# Shaping a minibinder against dihydrofolate reductase

An aromatic phenylalanine stands out among the helices and loops of this site on dihydrofolate reductase from Companilactobacillus mishanensis. Facing it is a helical minibinder of 77 residues. All structures and binding effects here are computed rather than measured, and may be mistaken.

Target: MRKVIFFGAISMDGFLADKDYSLDWLFKYDSKLVTEKCYDPFIKNVGTTIMGRQTYNDLIKEVGKVPYDDMDNYILSHHALPVEYQQSNVIQTSGPVTDLVRKLKVSAGKDIWIVGGGKLVTELISAKLIDTLEIQIAPVILGDGQRLFESVDAPSQFKLQSAEQYGQFTDLVFQL

Starting binder: DDDDDELFDLLKKFFNLLMFYGSADDKVRKYFRIVENKDSLPNFTEEGLEYLHKKYGRSRLFKKVYKRLKSFLRRKR

Modelled complex:
């Protein structure tokens, strides 16, 4: 079965972004080492991304496109994506994300990257559909913002696989 | 000066942004090494700037730096 992975950075207090959906606090930190040691090995094995509408909007704003070129990118949205940003490998879907993930897991392919946001990730954790959490912690306390982990009805337990320091970042790998 | 310091800071933010979103190819990573310190900033080429513009011209941060970096490069000689 295909591996379902969350890979992303958070603040020390668990936020993907500040309350304005900004990542400017993160971009202050030198990213070269964490990219080379964590992202590059990870992305080689990814064949599909899945993200919520806000994560898509953030990519359009900050990068100008969905940059994951050699793979399919699923955007969970009930509203049409902007026509001026249409890409052949970006697919809008509105069905339950759990149904999409279950379908993709049993198909042939490389790893499935759950890009974000926190509501999507939390829903998949509650359904036991995330096999790996790889999280980079930046040395920032935000106090408020967009949580990676939202409220859950019951604890979800993982096993620690590794913890490493790369520059100012702590990379943690957890397996279901 | 202060304007060049601000430009340098915005460029570093922009390259870190590209790295965190996984959008930096090998050419972009080479340009990121040029902004490793302020004294190396004149080593940017206009060709490199237009490469970044083609790929990231719609980026919020790149829009802030494009004209300023272009002007800086034309003033360096």
């Amino acid at each position: 079965m295909r591996k379902v992975i969350f890979f992303g950075a958070i603040s020390m207090d668990g936020f993907l972004a500040d309350k304005d959906y900004s990542l400017d606090w993160l971009f202050k930190y030198d990213s070269k080492l964490v990219t080379e040691k964590c992202y590059d090995p990870f992305i080689k094995n990814v064949g599909t991304t899945i993200m919520g509408r806000q994560t898509y909007n953030d990519l359009i704003k900050e990068v100008g496109k969905v940059p994951y070129d050699d793979m399919d990118n699923y955007i969970l949205s009930h509203h049409a994506l902007p026509v001026e940003y249409q890409q052949s490998n970006v697919i809008q879907t509105s069905g339950p994300v759990t149904d999409l993930v279950r379908k993709l897991k049993v198909s042939a392919g490389k790893d499935i990257w759950i890009v974000g946001g926190g509501k999507l990730v939390t829903e998949l954790i509650s359904a036991k559909l995330i096999d790996t959490l790889e999280i980079q912690i930046a040395p920032v306390i935000l106090g408020d913002g967009q949580r990676l982990f939202e409220s859950v009805d019951a604890p979800s337990q993982f096993k620690l696989q590794s913890a490493e320091q790369y520059g100012q970042f702590t990379d943690l790998v957890f397996q279901l | 000066d202060d304007d060049d310091d601000e430009l340098f800071d915005l460029l570093k933010k922009f390259f870190n942004l590209l790295m965190f979103y996984g959008s930096a190819d090998d050419k972009v990573r080479k340009y990121f090494r040029i902004v490793e310190n302020k004294d190396s900033l004149p080593n940017f080429t206009e060709e490199g700037l237009e490469y970044l513009h083609k790929k990231y011209g719609r980026s919020r941060l790149f829009k802030k730096v494009y004209k300023r970096l272009k002007s800086f490069l034309r003033r360096k000689r």

Each candidate carries swaps in the binder and is compared with the current lead, at first the starting design.

## Helix 1 and the loop beyond it

Do Phe20→Gln, Ser23→Leu and Arg29→Ser together enhance binding?

Result: No, predicted binding falls sharply. In the lead, Phe20 on helix 1 lies against target Leu26, Phe27, Ser31, Val34 and Phe169. Loop residue Ser23 touches target Pro67, and Arg29 on helix 2 forms a salt bridge with target Asp40. The candidate has no reliable placement, and the blame cannot be divided among the swaps.

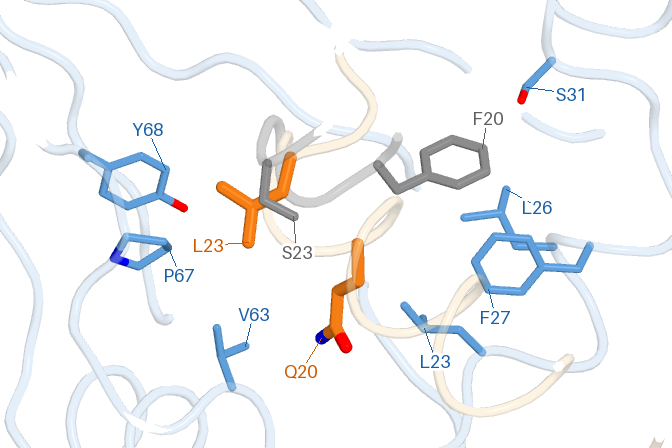
Phe20→Gln and Ser23→Leu near target Leu26, Phe27 and Pro67, with old side chains gray, new ones orange and target residues blue. Here and below, any dashes link polar atoms that lie close in one sampled model; the text counts only contacts that most of the models share.

Tyr21→Phe: keep, cut or indifferent?

Result: Indifferent; predicted binding is flat. Either ring on helix 1 nestles against target Phe27, Leu59, Glu62 and Val63, while the backbone hydrogen-bonds to target Tyr68. Phe also reaches target Leu23. The hydroxyl seems dispensable, and the lead stands.

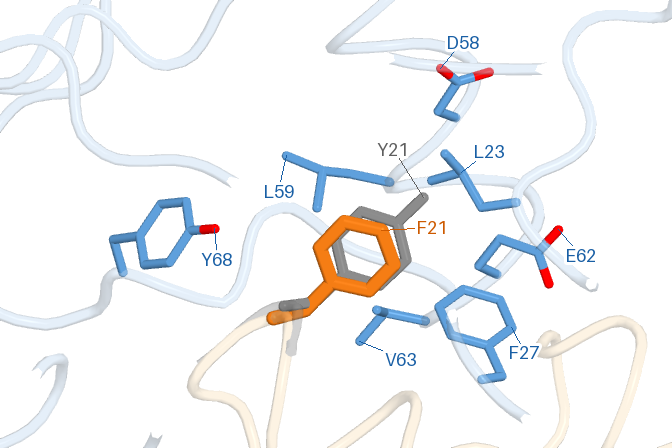
Tyr21→Phe among target Leu23, Phe27, Leu59 and Val63.

Does Ser23→Ala show enhanced affinity over the current lead?

Result: Yes, predicted affinity is enhanced, and this becomes the lead. Ala keeps the contact with target Pro67 and adds target Val63. A small nonpolar side chain probably suits these neighbours better than a hydroxyl does.

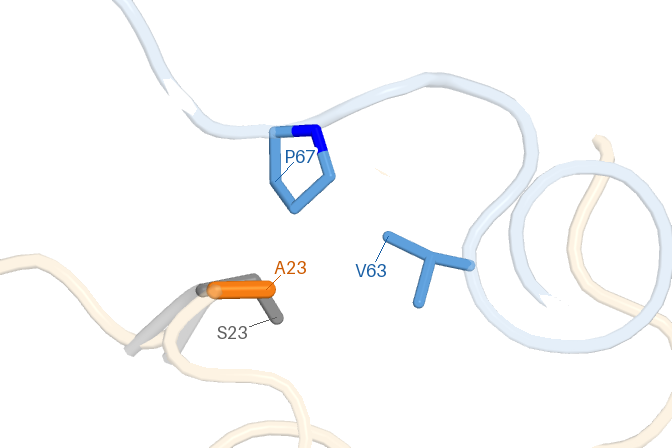
Ser23→Ala beside target Val63 and Pro67.

## Polar edges and the hydrophobic centre

Does Arg58→Glu favour binding or disfavour it?

Result: Neither, the prediction suggests. From its loop, Arg58 hydrogen-bonds to the backbone of target Glu84 and leans on target Tyr85. Glu only grazes Tyr85 and other nearby target residues, so those contacts appear optional. Arg stays.

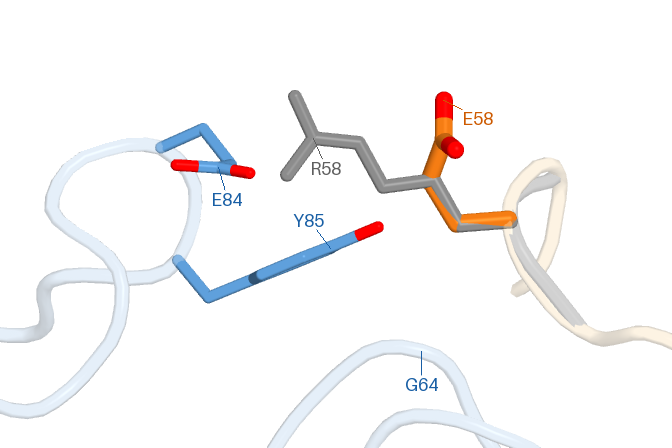
Arg58→Glu near target Gly64, Glu84 and Tyr85.

Does Tyr21→Phe, now alongside Ala23, leave affinity intact?

Result: Yes, predicted affinity is intact. The ring again keeps its partners and adds target Leu23, while binder Phe20 loses touch with target Phe27. The lead is unchanged.

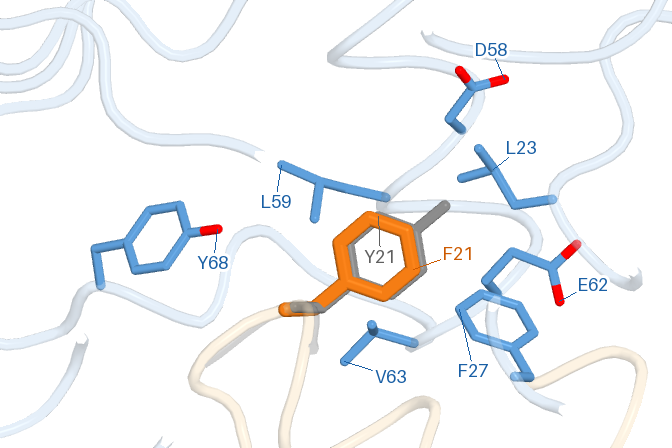
Tyr21→Phe with target Leu23, Phe27, Glu62 and Tyr68.

Does Lys55→Arg enhance binding?

Result: No, predicted binding is essentially unaltered. Lys55 on helix 4 sits against the like charge of target Lys65. Arg adds a salt bridge to target Asp69 but remains near Lys65, and exposed salt bridges often contribute little. Lys stays.

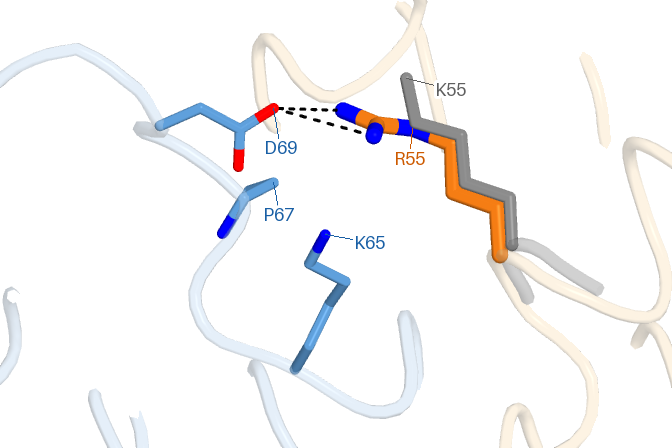
Lys55→Arg near target Lys65 and Asp69.

Asn16→Leu, Phe20→Met and Arg58→Ile together: keep, cut or indifferent?

Result: Cut; predicted binding worsens greatly, and the complex cannot be modelled with confidence. In the lead, Asn16 on helix 1 hydrogen-bonds to target Ser31 and the backbone of target Phe27 and Tyr29, which a Leu side chain cannot do. That is a plausible cause, but the Phe20 ring and the Arg58 hydrogen bond go too.

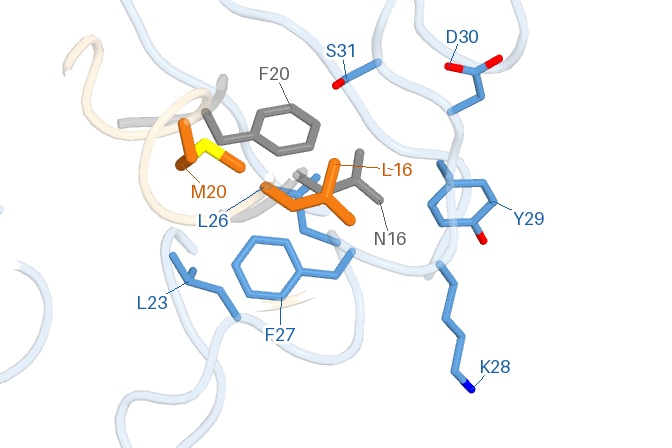
Asn16→Leu and Phe20→Met beside target Leu26, Phe27, Tyr29 and Ser31.

Does Ala23→His show enhanced affinity over the current lead?

Result: No, predicted affinity is diminished, so Ala stays. His hydrogen-bonds to target Tyr39 and touches target Ile43, Pro67 and Tyr68, but gives up Val63. Binder Phe20 also loses target Phe27. Despite its new contacts, the bulky polar ring may fit this spot poorly.

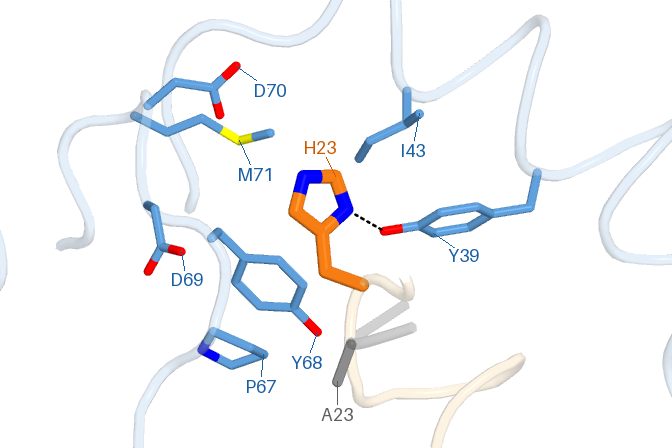
Ala23→His among target Tyr39, Ile43, Pro67 and Tyr68.

## Around target Phe27, Glu62 and Val63

Do Phe20→Ile, Tyr21→Phe and Tyr56→Phe together favour binding or disfavour it?

Result: They favour it in the prediction, and all three enter the lead. Ile20 holds target Leu26, Phe27 and Ser31 but not Phe169. Phe21 adds target Leu23, and Phe56 on helix 4 rests on target Val63 as Tyr did. Shedding hydroxyls may suit this largely nonpolar surface. Tyr21→Phe alone is neutral, however, and neither other swap is tested singly, so the credit belongs to the set.

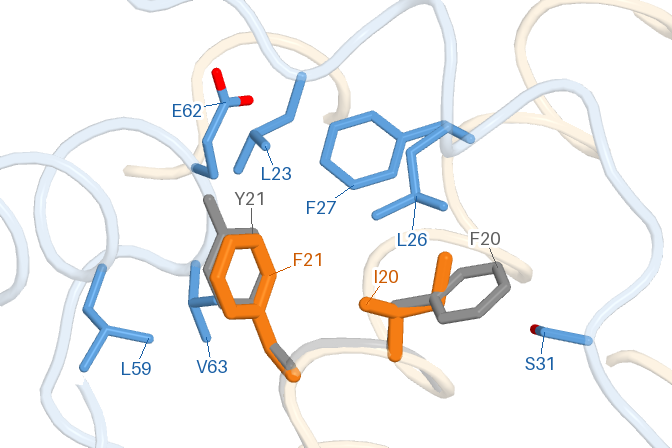
Phe20→Ile and Tyr21→Phe against target Leu23, Leu26, Phe27 and Val63.

Do Leu17→Ile, Phe56→Ile and Arg60→Lys together leave affinity intact?

Result: No, predicted affinity drops steeply, and the lead stands. On helix 1, Ile17 keeps target Phe27 but loses target Glu62. Ile56 merely brushes target Val63. On helix 5, Arg60 forms salt bridges with target Asp24 and Glu62 and a backbone hydrogen bond with target Lys61, whereas Lys60 only skims Lys61. Any of these losses could matter.

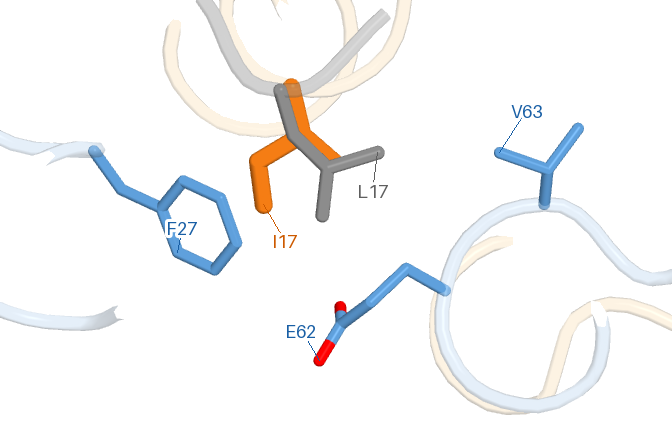
Leu17→Ile near target Phe27, Glu62 and Val63.

Does Arg58→Phe enhance binding?

Result: No, it reduces predicted binding, so Arg stays. Phe lies against target Gly64 and Tyr85 without the hydrogen bond to target Glu84. Glu also lacks that bond at no apparent cost, so a better guess is that this loop position prefers a polar side chain.

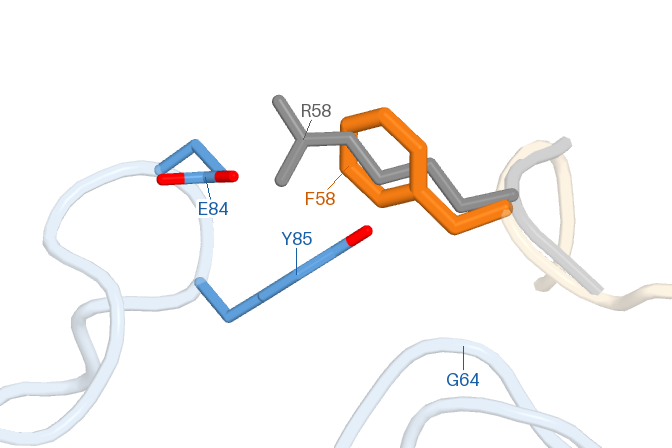
Arg58→Phe beside target Gly64, Glu84 and Tyr85.

Phe21→Ile: keep, cut or indifferent?

Result: Cut; predicted binding worsens greatly. Ile retains target Val63 and the backbone bond to target Tyr68, but loses target Leu23, Phe27, Leu59 and Glu62. Binder Asn16 also loses its bonds to the target backbone. Since Tyr and Phe both serve, this space seems to need an aromatic ring's reach.

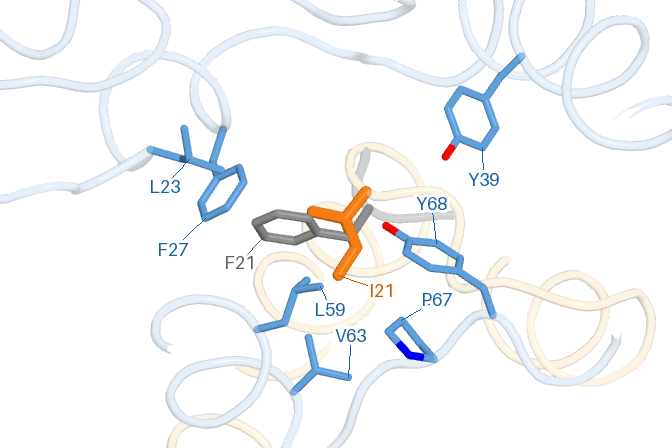
Phe21→Ile among target Leu23, Phe27, Leu59 and Val63.

Does Leu17→Met show enhanced affinity over the current lead?

Result: Yes, predicted affinity is enhanced, and Met joins the lead. Both side chains touch target Phe27 and Glu62, so their contacts do not explain the gain; flexible, nonpolar Met may simply fit better. Elsewhere, binder Asn16 gains a hydrogen bond to target Ser31, and binder Phe32 and Glu36 meet target Lys32.

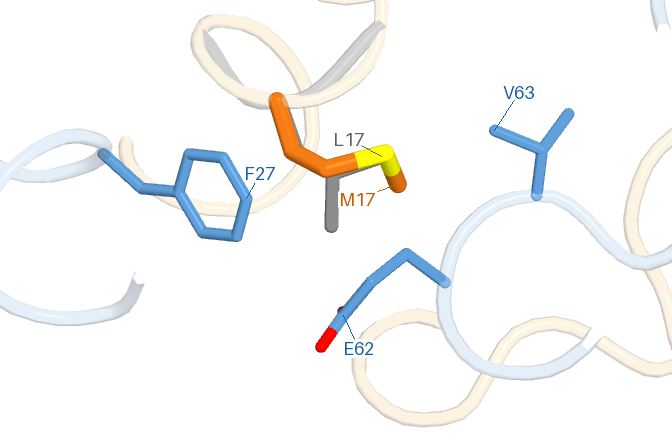
Leu17→Met beside target Phe27 and Glu62.

## Along the target from Asp24 to Thr35

Does Lys13→Arg favour binding or disfavour it?

Result: Neither, by the prediction. Lys13 on helix 1 lies along target Phe27, and Arg also reaches target Lys28. Either long, positive side chain seems adequate, and Lys stays.

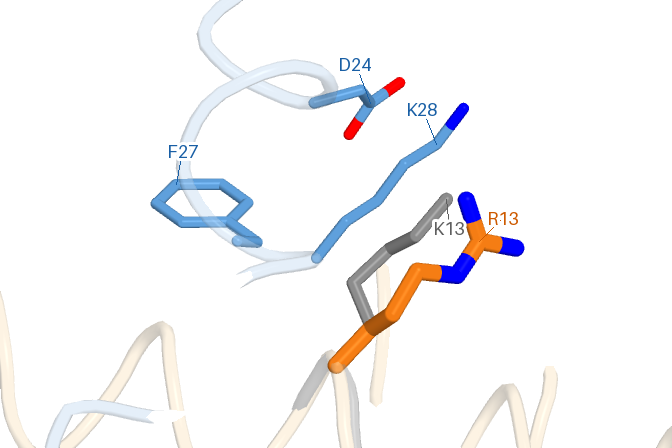
Lys13→Arg near target Asp24, Phe27 and Lys28.

Does Met19→Phe leave affinity intact?

Result: Yes, predicted affinity is intact, and Met stays. Met19 on helix 1 touches target Lys32 and Thr35. Phe adds contact with target Ser31 and a backbone hydrogen bond to Thr35, but binder Asn16 loses hydrogen bonds to Ser31. The changes may offset each other.

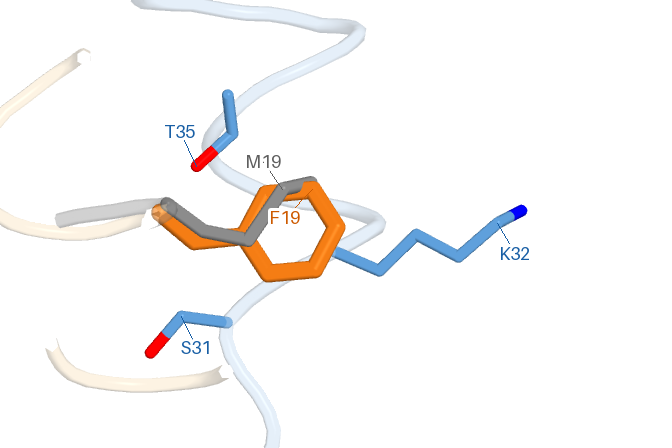
Met19→Phe against target Ser31, Lys32 and Thr35.

Does Phe32→Tyr enhance binding?

Result: No, predicted binding is about the same, and Phe stays. Either ring on helix 2 rests against target Lys32, and the hydroxyl finds no evident partner. Binder Asn16 again loses hydrogen bonds to target Ser31, while binder Arg33 gains a salt bridge with target Glu36.

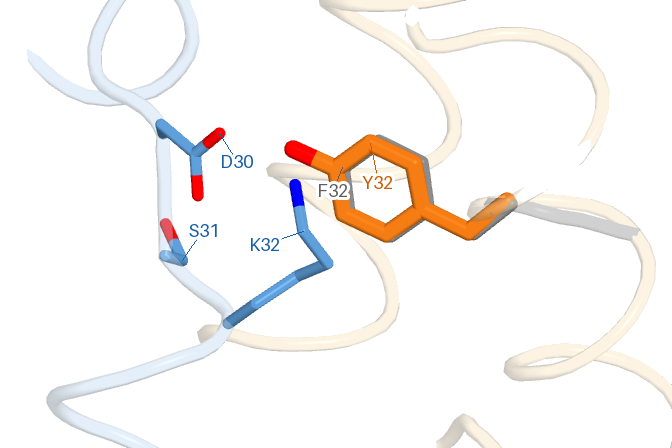
Phe32→Tyr near target Asp30, Ser31 and Lys32.

Met17→Arg: keep, cut or indifferent?

Result: Cut; predicted binding worsens. Arg still touches target Phe27 and Glu62 and adds salt bridges with target Asp24 and Glu62, but binder Lys13 loses Phe27 and binder Asn16 loses backbone bonds with target Ser31. Partly burying a charge beside the Phe27 ring may cost more than the salt bridges repay.

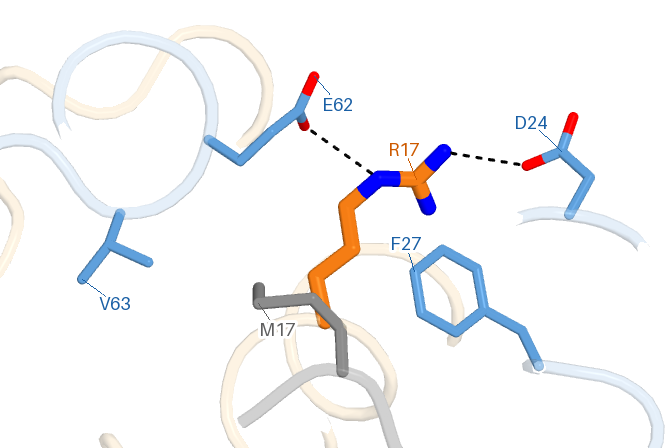
Met17→Arg among target Asp24, Phe27 and Glu62.

## The whole interface

The best design carries Leu17→Met, Phe20→Ile, Tyr21→Phe, Ser23→Ala and Tyr56→Phe. It is predicted to bind far better than the start, with a confidently modelled interface.

Final binder: DDDDDELFDLLKKFFNMLMIFGAADDKVRKYFRIVENKDSLPNFTEEGLEYLHKKFGRSRLFKKVYKRLKSFLRRKR

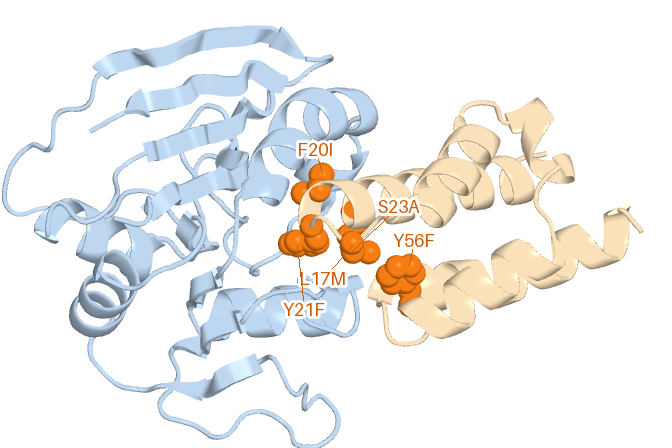
The final complex, with the target pale blue, the binder pale orange and side chains that differ from the start as orange spheres.

The predictions favour a nonpolar face on binder helix 1 around target Phe27: Met at 17, Ile at 20 and an aromatic ring at 21. They favour small Ala at 23 beside target Pro67, and the best design sets Phe56 against target Val63. Ile20 and Phe56 are supported only as part of a set.

Binder Asn16, Arg29 and Arg60 supply hydrogen bonds and salt bridges that look worth keeping, though each is changed only alongside other swaps. Binder positions 13, 19, 32 and 55 tolerate the similar side chains tried, and 58 accepts either charge.

The predictions argue against Ile at 21, Arg at 17, His at 23 and Phe at 58. On this target, a good fit in the nonpolar centre appears to count for more than extra polar contacts.